The binder covers a surface of serine/threonine-protein kinase B from Roseovarius that is made largely of loops, where an exposed phenylalanine and leucine lie among small residues and charged side chains.

Target sequence: MTRPLALAACLMALATPTFSDSTELSDTGSCPGCDLTKAAFAGQAFVGANLIGATLEDSDFSTTDLFLAQLDEARADRINLRNASLKAATFVGASLRDADFRGADLSGARLKDADITNARFDGAILCNTVMPDGELSRETCR

Starting minibinder, 71 residues: MPIIVVQRGDDYEQEYTFELSEVPRLRALLARYADDPDVTFEIDLGDGSKEVPASDAQDVLDEFLEEAENQ

Predicted complex (target, then binder):
Amino acid sequence: MTRPLALAACLMALATPTFSDSTELSDTGSCPGCDLTKAAFAGQAFVGANLIGATLEDSDFSTTDLFLAQLDEARADRINLRNASLKAATFVGASLRDADFRGADLSGARLKDADITNARFDGAILCNTVMPDGELSRETCR
Amino acid sequence: MPIIVVQRGDDYEQEYTFELSEVPRLRALLARYADDPDVTFEIDLGDGSKEVPASDAQDVLDEFLEEAENQ
Repeated sequence: MTRPLALAACLMALATPTFSDSTELSDTGSCPGCDLTKAAFAGQAFVGANLIGATLEDSDFSTTDLFLAQLDEARADRINLRNASLKAATFVGASLRDADFRGADLSGARLKDADITNARFDGAILCNTVMPDGELSRETCR
Repeated sequence: MPIIVVQRGDDYEQEYTFELSEVPRLRALLARYADDPDVTFEIDLGDGSKEVPASDAQDVLDEFLEEAENQ
């Protein structure tokens, strides 16, 4: 008895993190609280995805369709969101230090209380975007 | 023509425009907030609008789409 449990425990302790969280996001379109560090999802669609509290540091979500996605409280430093569709997405309280939003559509997105230190917004659409201090940006409404 | 939607919450107001082909996306927006008592929607279908609680917004949209279909 103890030999099989000990082996299972050792395997668990020695196993590299699985990619099951990336598979869950791909399979279900949601993965709250998941570890998606360095995951690659460029060009995919996750409309309405629940990613609340997810760890997304260094992940690639460039050119994704994230309409209505919820990334509240996510740890998303250095996330690549270039050219992503983020209309109506929420990032309330998220960590987005050094995030790349260049070319992204953030229309109607909410970044209240998010940390956007050193984030890049070149070419982004910030129409009716709630900024970290709670103020609306209307600078790029067309 | 286009469906104009104004979403209001405690500290924000957001306007969206949806074509009729985008009704599924509009339904997703309404559903996301249906249980939030602080959110209202105003749905303008070209003939006037009223602001309703998020919990009622799907029914209002359904009534409009049914009226348009029965014309």

On the binder's second strand, Tyr12 hydrogen-bonds to target Arg110, while Gln14, Tyr16 and Phe18 lie across target Gly108, Ala88, Lys87 and Phe67. Its first helix brings Arg25, Leu29, Arg32 and Tyr33 against target Asp65, Phe67, Leu68, Gln70 and Arg110. Every structure and effect described here comes from computational prediction, not measurement.

The first design combines Gln14→Arg and Thr17→Val, and predicted affinity falls sharply. In the starting binder, these second-strand residues rest against target Gly108 and graze target Lys87, respectively. The variant has no reliable placement on the target. Arginine may be unwelcome so near target Arg110, but its effect cannot be separated from the valine's.

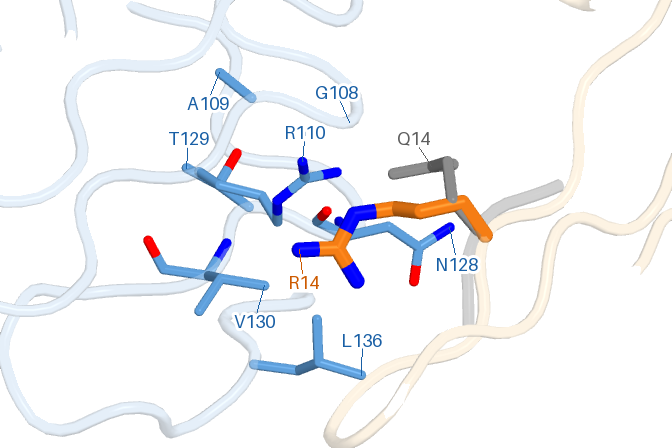
Gln14→Arg overlaid on the earlier pose, with the old side chain gray, the new one orange, and target residues including Gly108, Arg110 and Asn128 blue. Only one of the repeated predictions is pictured each time, with dashes for its possible hydrogen bonds; a bond that most other predictions lack is treated as absent in the text.

With Glu15→Pro and Arg25→Asn, the next design outperforms the starting binder in silico. On the second strand, Glu15 hardly reaches target Asn128, whereas proline sits against both Asn128 and Leu136. On the first helix, Asn25 gives up arginine's salt bridge to target Asp65 but stays against Phe67. The added packing of proline's nonpolar ring may outweigh that loss, though either mutation could be responsible. This design becomes the parent, the base for further mutations.

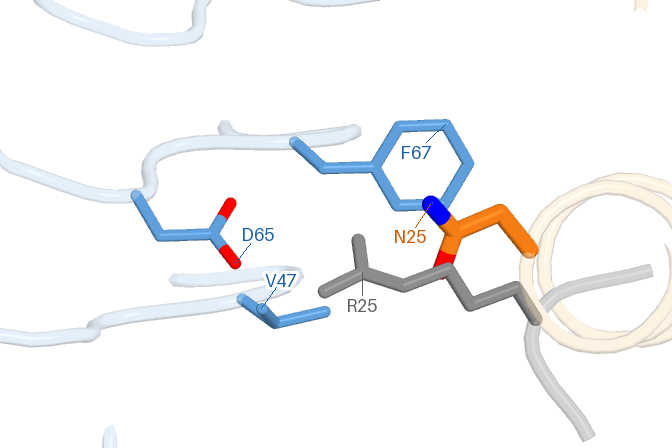
Arg25→Asn beside target Val47, Asp65 and Phe67.

Phe18→Asn, Glu19→Asp and Asn25→Met together lower predicted affinity steeply. The parent's Phe18 lies against target Phe67 and Lys87, its Asn25 also meets Phe67, and its loop residue Glu19 just brushes target Arg142. No dependable complex emerges for the variant. Replacing an aromatic ring with a small amide plausibly removes useful packing, but it is only one of three changes.

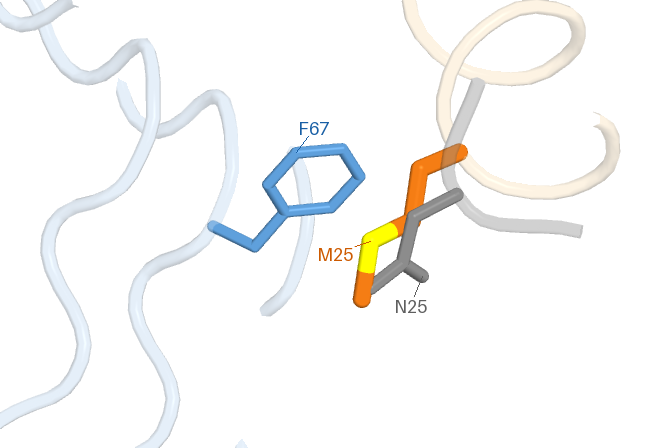
Asn25→Met next to target Phe67.

A design carrying Tyr16→Asn, Phe18→Tyr and Glu19→Asp underperforms badly in silico. In the parent, Tyr16 covers target Ala88 and Gly108, small residues that leave room for a broad ring. Asparagine would cover less, and tyrosine at binder position 18 would add a hydroxyl near target Phe67 and Lys87. Both explanations are tentative, since the variant's position is uncertain.

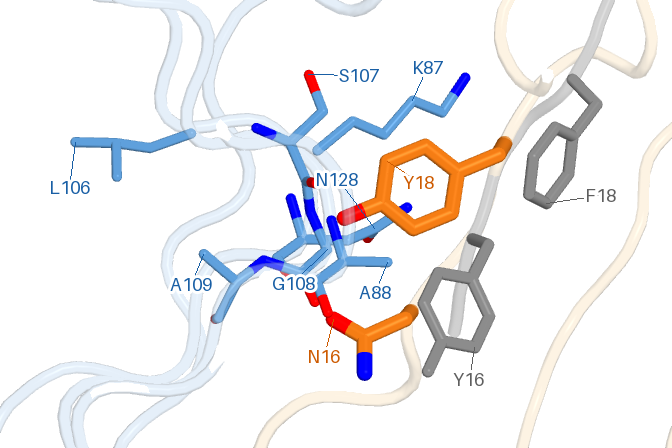
Phe18→Tyr and Tyr16→Asn overlaid on the parent's pose, near target Lys87, Ala88 and Gly108.

Predicted affinity drops far below the parent's with Tyr16→Leu and Ala28→Gly. Leucine remains hydrophobic but lacks the flat ring that covers target Ala88 and Gly108. Binder Ala28 only skims target Phe67 and Leu68, yet a flexible glycine there could loosen the first helix. The new contacts cannot be established, and either change may contribute.

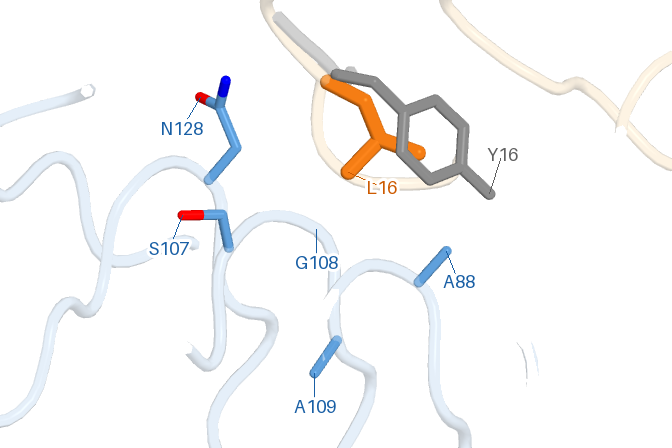
Tyr16→Leu superimposed on the parent's pose, with target Ala88, Ser107 and Gly108.

Pairing Pro15→Arg with Glu19→Asp brings a large fall in predicted affinity. The compact ring resting on target Asn128 and Leu136 gives way to a long, charged chain, and the binder finds no convincing position. Lost proline packing is a reasonable inference, although Asp19, present in two other unfavorable designs, is never tested alone.

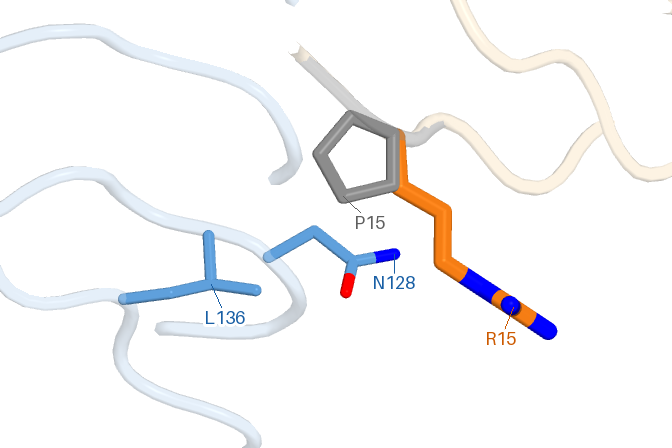
Pro15→Arg overlaid on the parent's pose beside target Asn128 and Leu136.

The design with Phe18→Glu and Arg32→Phe greatly underperforms the parent in silico. Binder Arg32 hydrogen-bonds to the backbone of target Gly48 and Leu68 and lies along Leu68 and Gln70. A phenylalanine side chain cannot donate those bonds, while glutamate puts a charge where the binder's ring meets target Phe67. Either loss could explain why no clear binding arrangement is predicted.

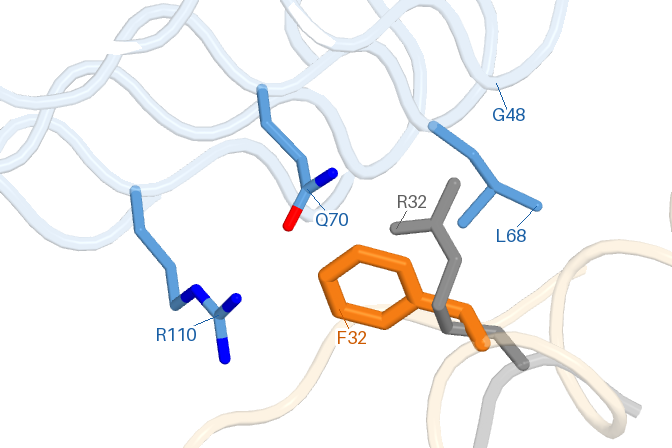
Arg32→Phe among target Gly48, Leu68, Gln70 and Arg110.

On its own, Glu22→Arg makes predicted affinity fall steeply. This binder loop residue forms a salt bridge with target Lys87 in the parent, and the variant cannot be placed with confidence. Reversing the charge probably turns an attraction into a repulsion, and here no second mutation clouds the comparison.

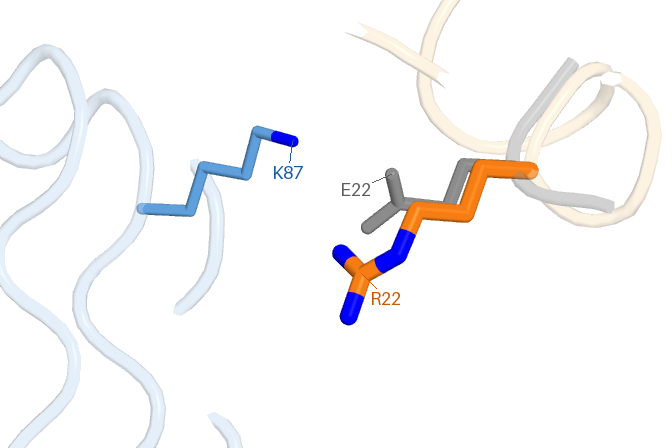
Glu22→Arg superimposed on the parent's pose, with target Lys87.

The single mutation Glu69→Ala raises predicted affinity. Position 69 sits on the binder's second helix, and neither side chain makes lasting contact with the target, so contacts do not explain the gain. Alanine's preference for helices or the change in net charge may help. Ala69 joins Pro15 and Asn25 in the parent.

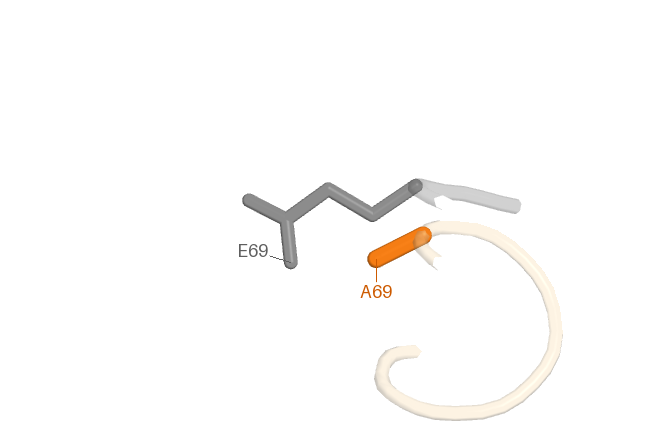
Glu69→Ala, with no target residue close enough to show.

When Phe18→Arg accompanies Asn25→Phe, the design underperforms by a wide margin in silico. Both original residues touch target Phe67, and the variant has no trustworthy pose. Arginine would bring positive charge beside target Lys87, and a new ring on the helix apparently cannot make up for the one removed from the strand.

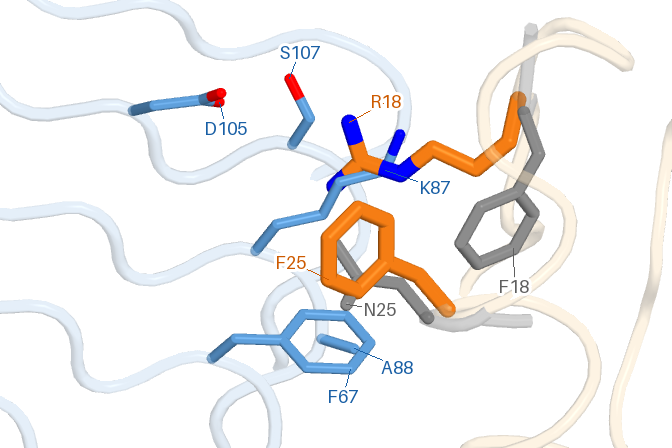
Phe18→Arg and Asn25→Phe overlaid on the parent's pose, near target Phe67, Lys87 and Ala88.

Asp59→Ala and Ala68→Phe, both on the second helix, send predicted affinity sharply down. Neither parent residue holds a steady contact with the target, yet the modelled complex becomes unreliable. The contacts offer no explanation, though a bulky phenylalanine might disturb the binder's own fold.

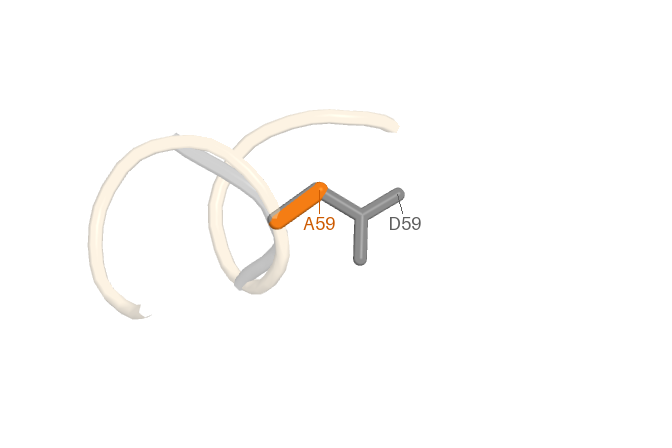
Asp59→Ala overlaid on the parent's pose, with no target residue nearby.

Gln7→Arg, on the first strand, underperforms heavily in silico. The glutamine has no consistent partner on the target, and the variant's placement is unresolved. The cause is therefore unclear, and may be an indirect effect on the binder's sheet or charge.

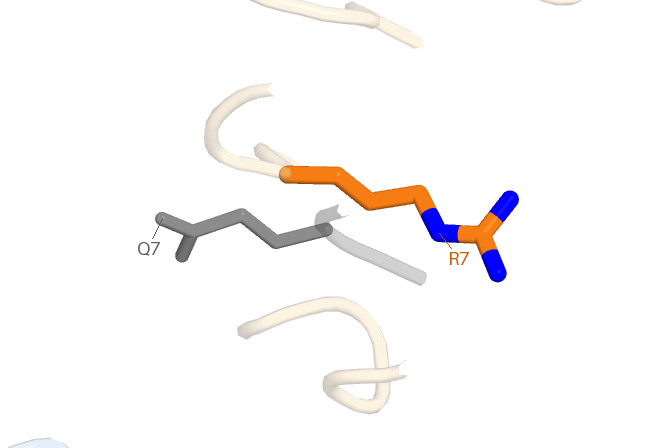
Gln7→Arg, with no target residue within drawing range.

Predicted affinity rises with the combination of Met1→Arg, Tyr12→Asp and Ala28→Leu. Where the parent's Tyr12 leans on target Arg110, aspartate forms a salt bridge with it. Leu28 extends alanine's light touch on target Phe67 and Leu68 to Val47, while binder position 1 has no stable contact before or after. Binder Arg32 loses a hydrogen bond to target Gln70. The new charge pair is an appealing explanation, but is not isolated, and all three mutations pass into the parent.

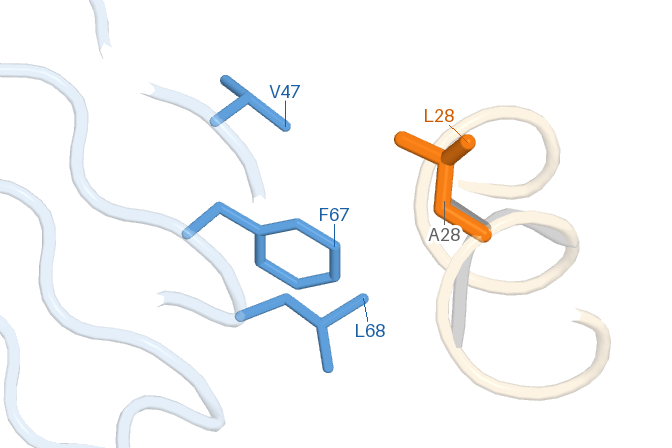
Ala28→Leu facing target Val47, Phe67 and Leu68.

Asp35→Gly leaves predicted affinity essentially unchanged. This binder loop position makes no persistent target contact with either residue and seems to tolerate losing its side chain. The parent keeps Asp35.

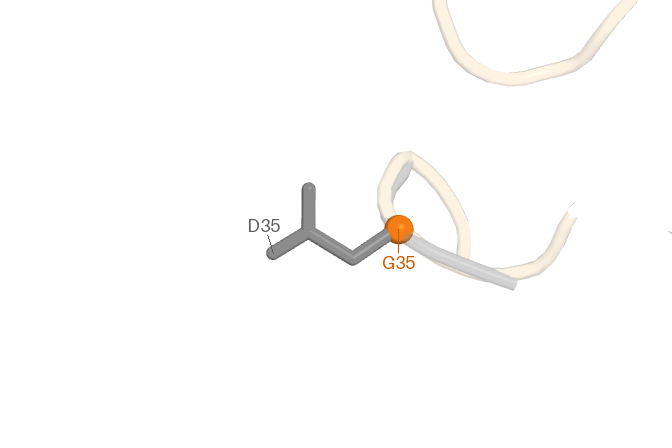
Asp35→Gly, with no target residue near enough to appear.

With Leu29→Phe and Arg32→Lys on the first helix, the design strongly underperforms in silico. Phe29 still meets target Leu68, and Lys32 still lies along Leu68 and Gln70. Lysine hydrogen-bonds to Gln70, but arginine's bonds to the backbone of target Gly48 and Leu68 disappear. A new bond from binder Gln14 to the backbone of target Gly108 does not compensate. Arginine's branched, multi-donor head may matter more than charge alone, although the larger ring at position 29 could also be costly.

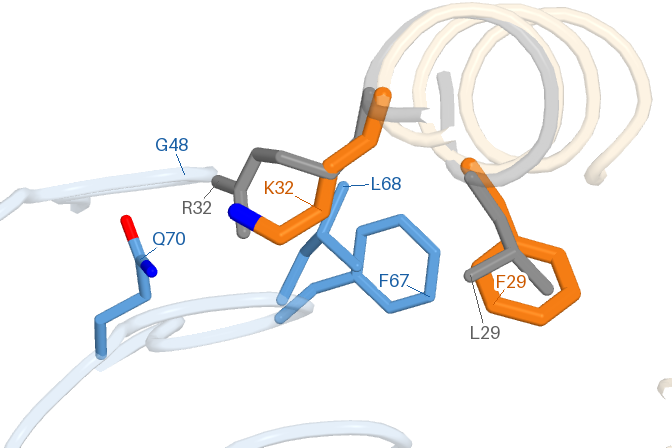
Arg32→Lys and Leu29→Phe with target Gly48, Phe67, Leu68 and Gln70.

Thr17→Met combined with Ala68→Phe produces a steep fall in predicted affinity. In the parent, Thr17 has a backbone hydrogen bond with target Lys87, while Ala68 has no regular target partner. The variant lacks a credible pose. Losing threonine, which favors strands, might unsettle that bond, but Phe68 also appears in another design that fares poorly and could be responsible.

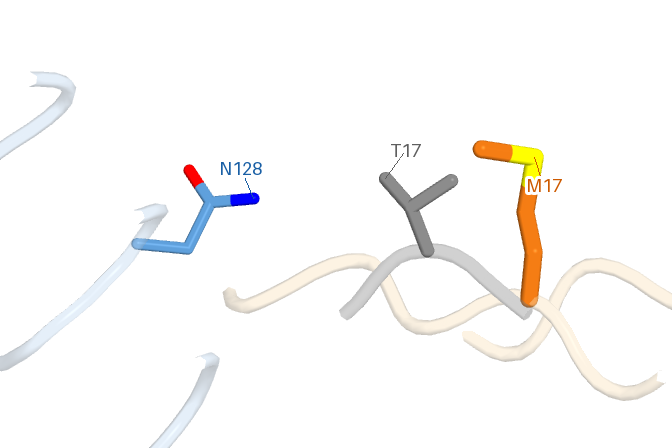
Thr17→Met near target Asn128.

The best design overall carries Met1→Arg, Tyr12→Asp, Glu15→Pro, Arg25→Asn, Ala28→Leu and Glu69→Ala. It far outperforms the starting binder in silico, and its interface is predicted with confidence.

Final sequence: RPIIVVQRGDDDEQPYTFELSEVPNLRLLLARYADDPDVTFEIDLGDGSKEVPASDAQDVLDEFLEEAANQ

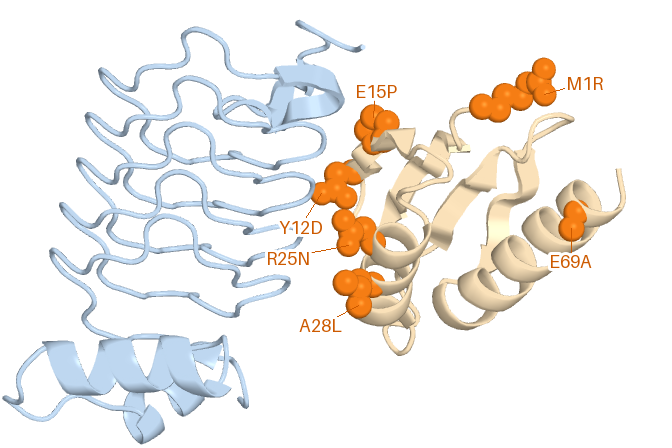
The whole final complex, with the target pale blue, the binder pale orange, and side chains that differ from the start as orange spheres.

The predictions favor a binder whose second strand and first helix carry the interface, with acidic residues facing the target's positive charges: Asp12 at target Arg110 and, on the more direct evidence, loop residue Glu22 at target Lys87. Along the strand, they favor polar Gln14 bonding to the backbone of target Asn128, compact Pro15 against target Asn128 and Leu136, and Thr17 with its backbone bond to target Lys87. Aromatic rings suit binder positions 16, over target Ala88 and Gly108, and 18, against target Phe67 and Lys87. On the helix, the preferred design sets Asn25 against target Phe67, aliphatic Leu29 against target Leu68, and Arg32 within bonding reach of the target backbone at Gly48 and Leu68.

The predictions disfavor arginine at binder positions 7 and 22. On the weaker evidence of combined mutations, they also discourage arginine at 14, 15 or 18, removing either aromatic ring, replacing Arg32, and placing glycine at 28 or phenylalanine at 68.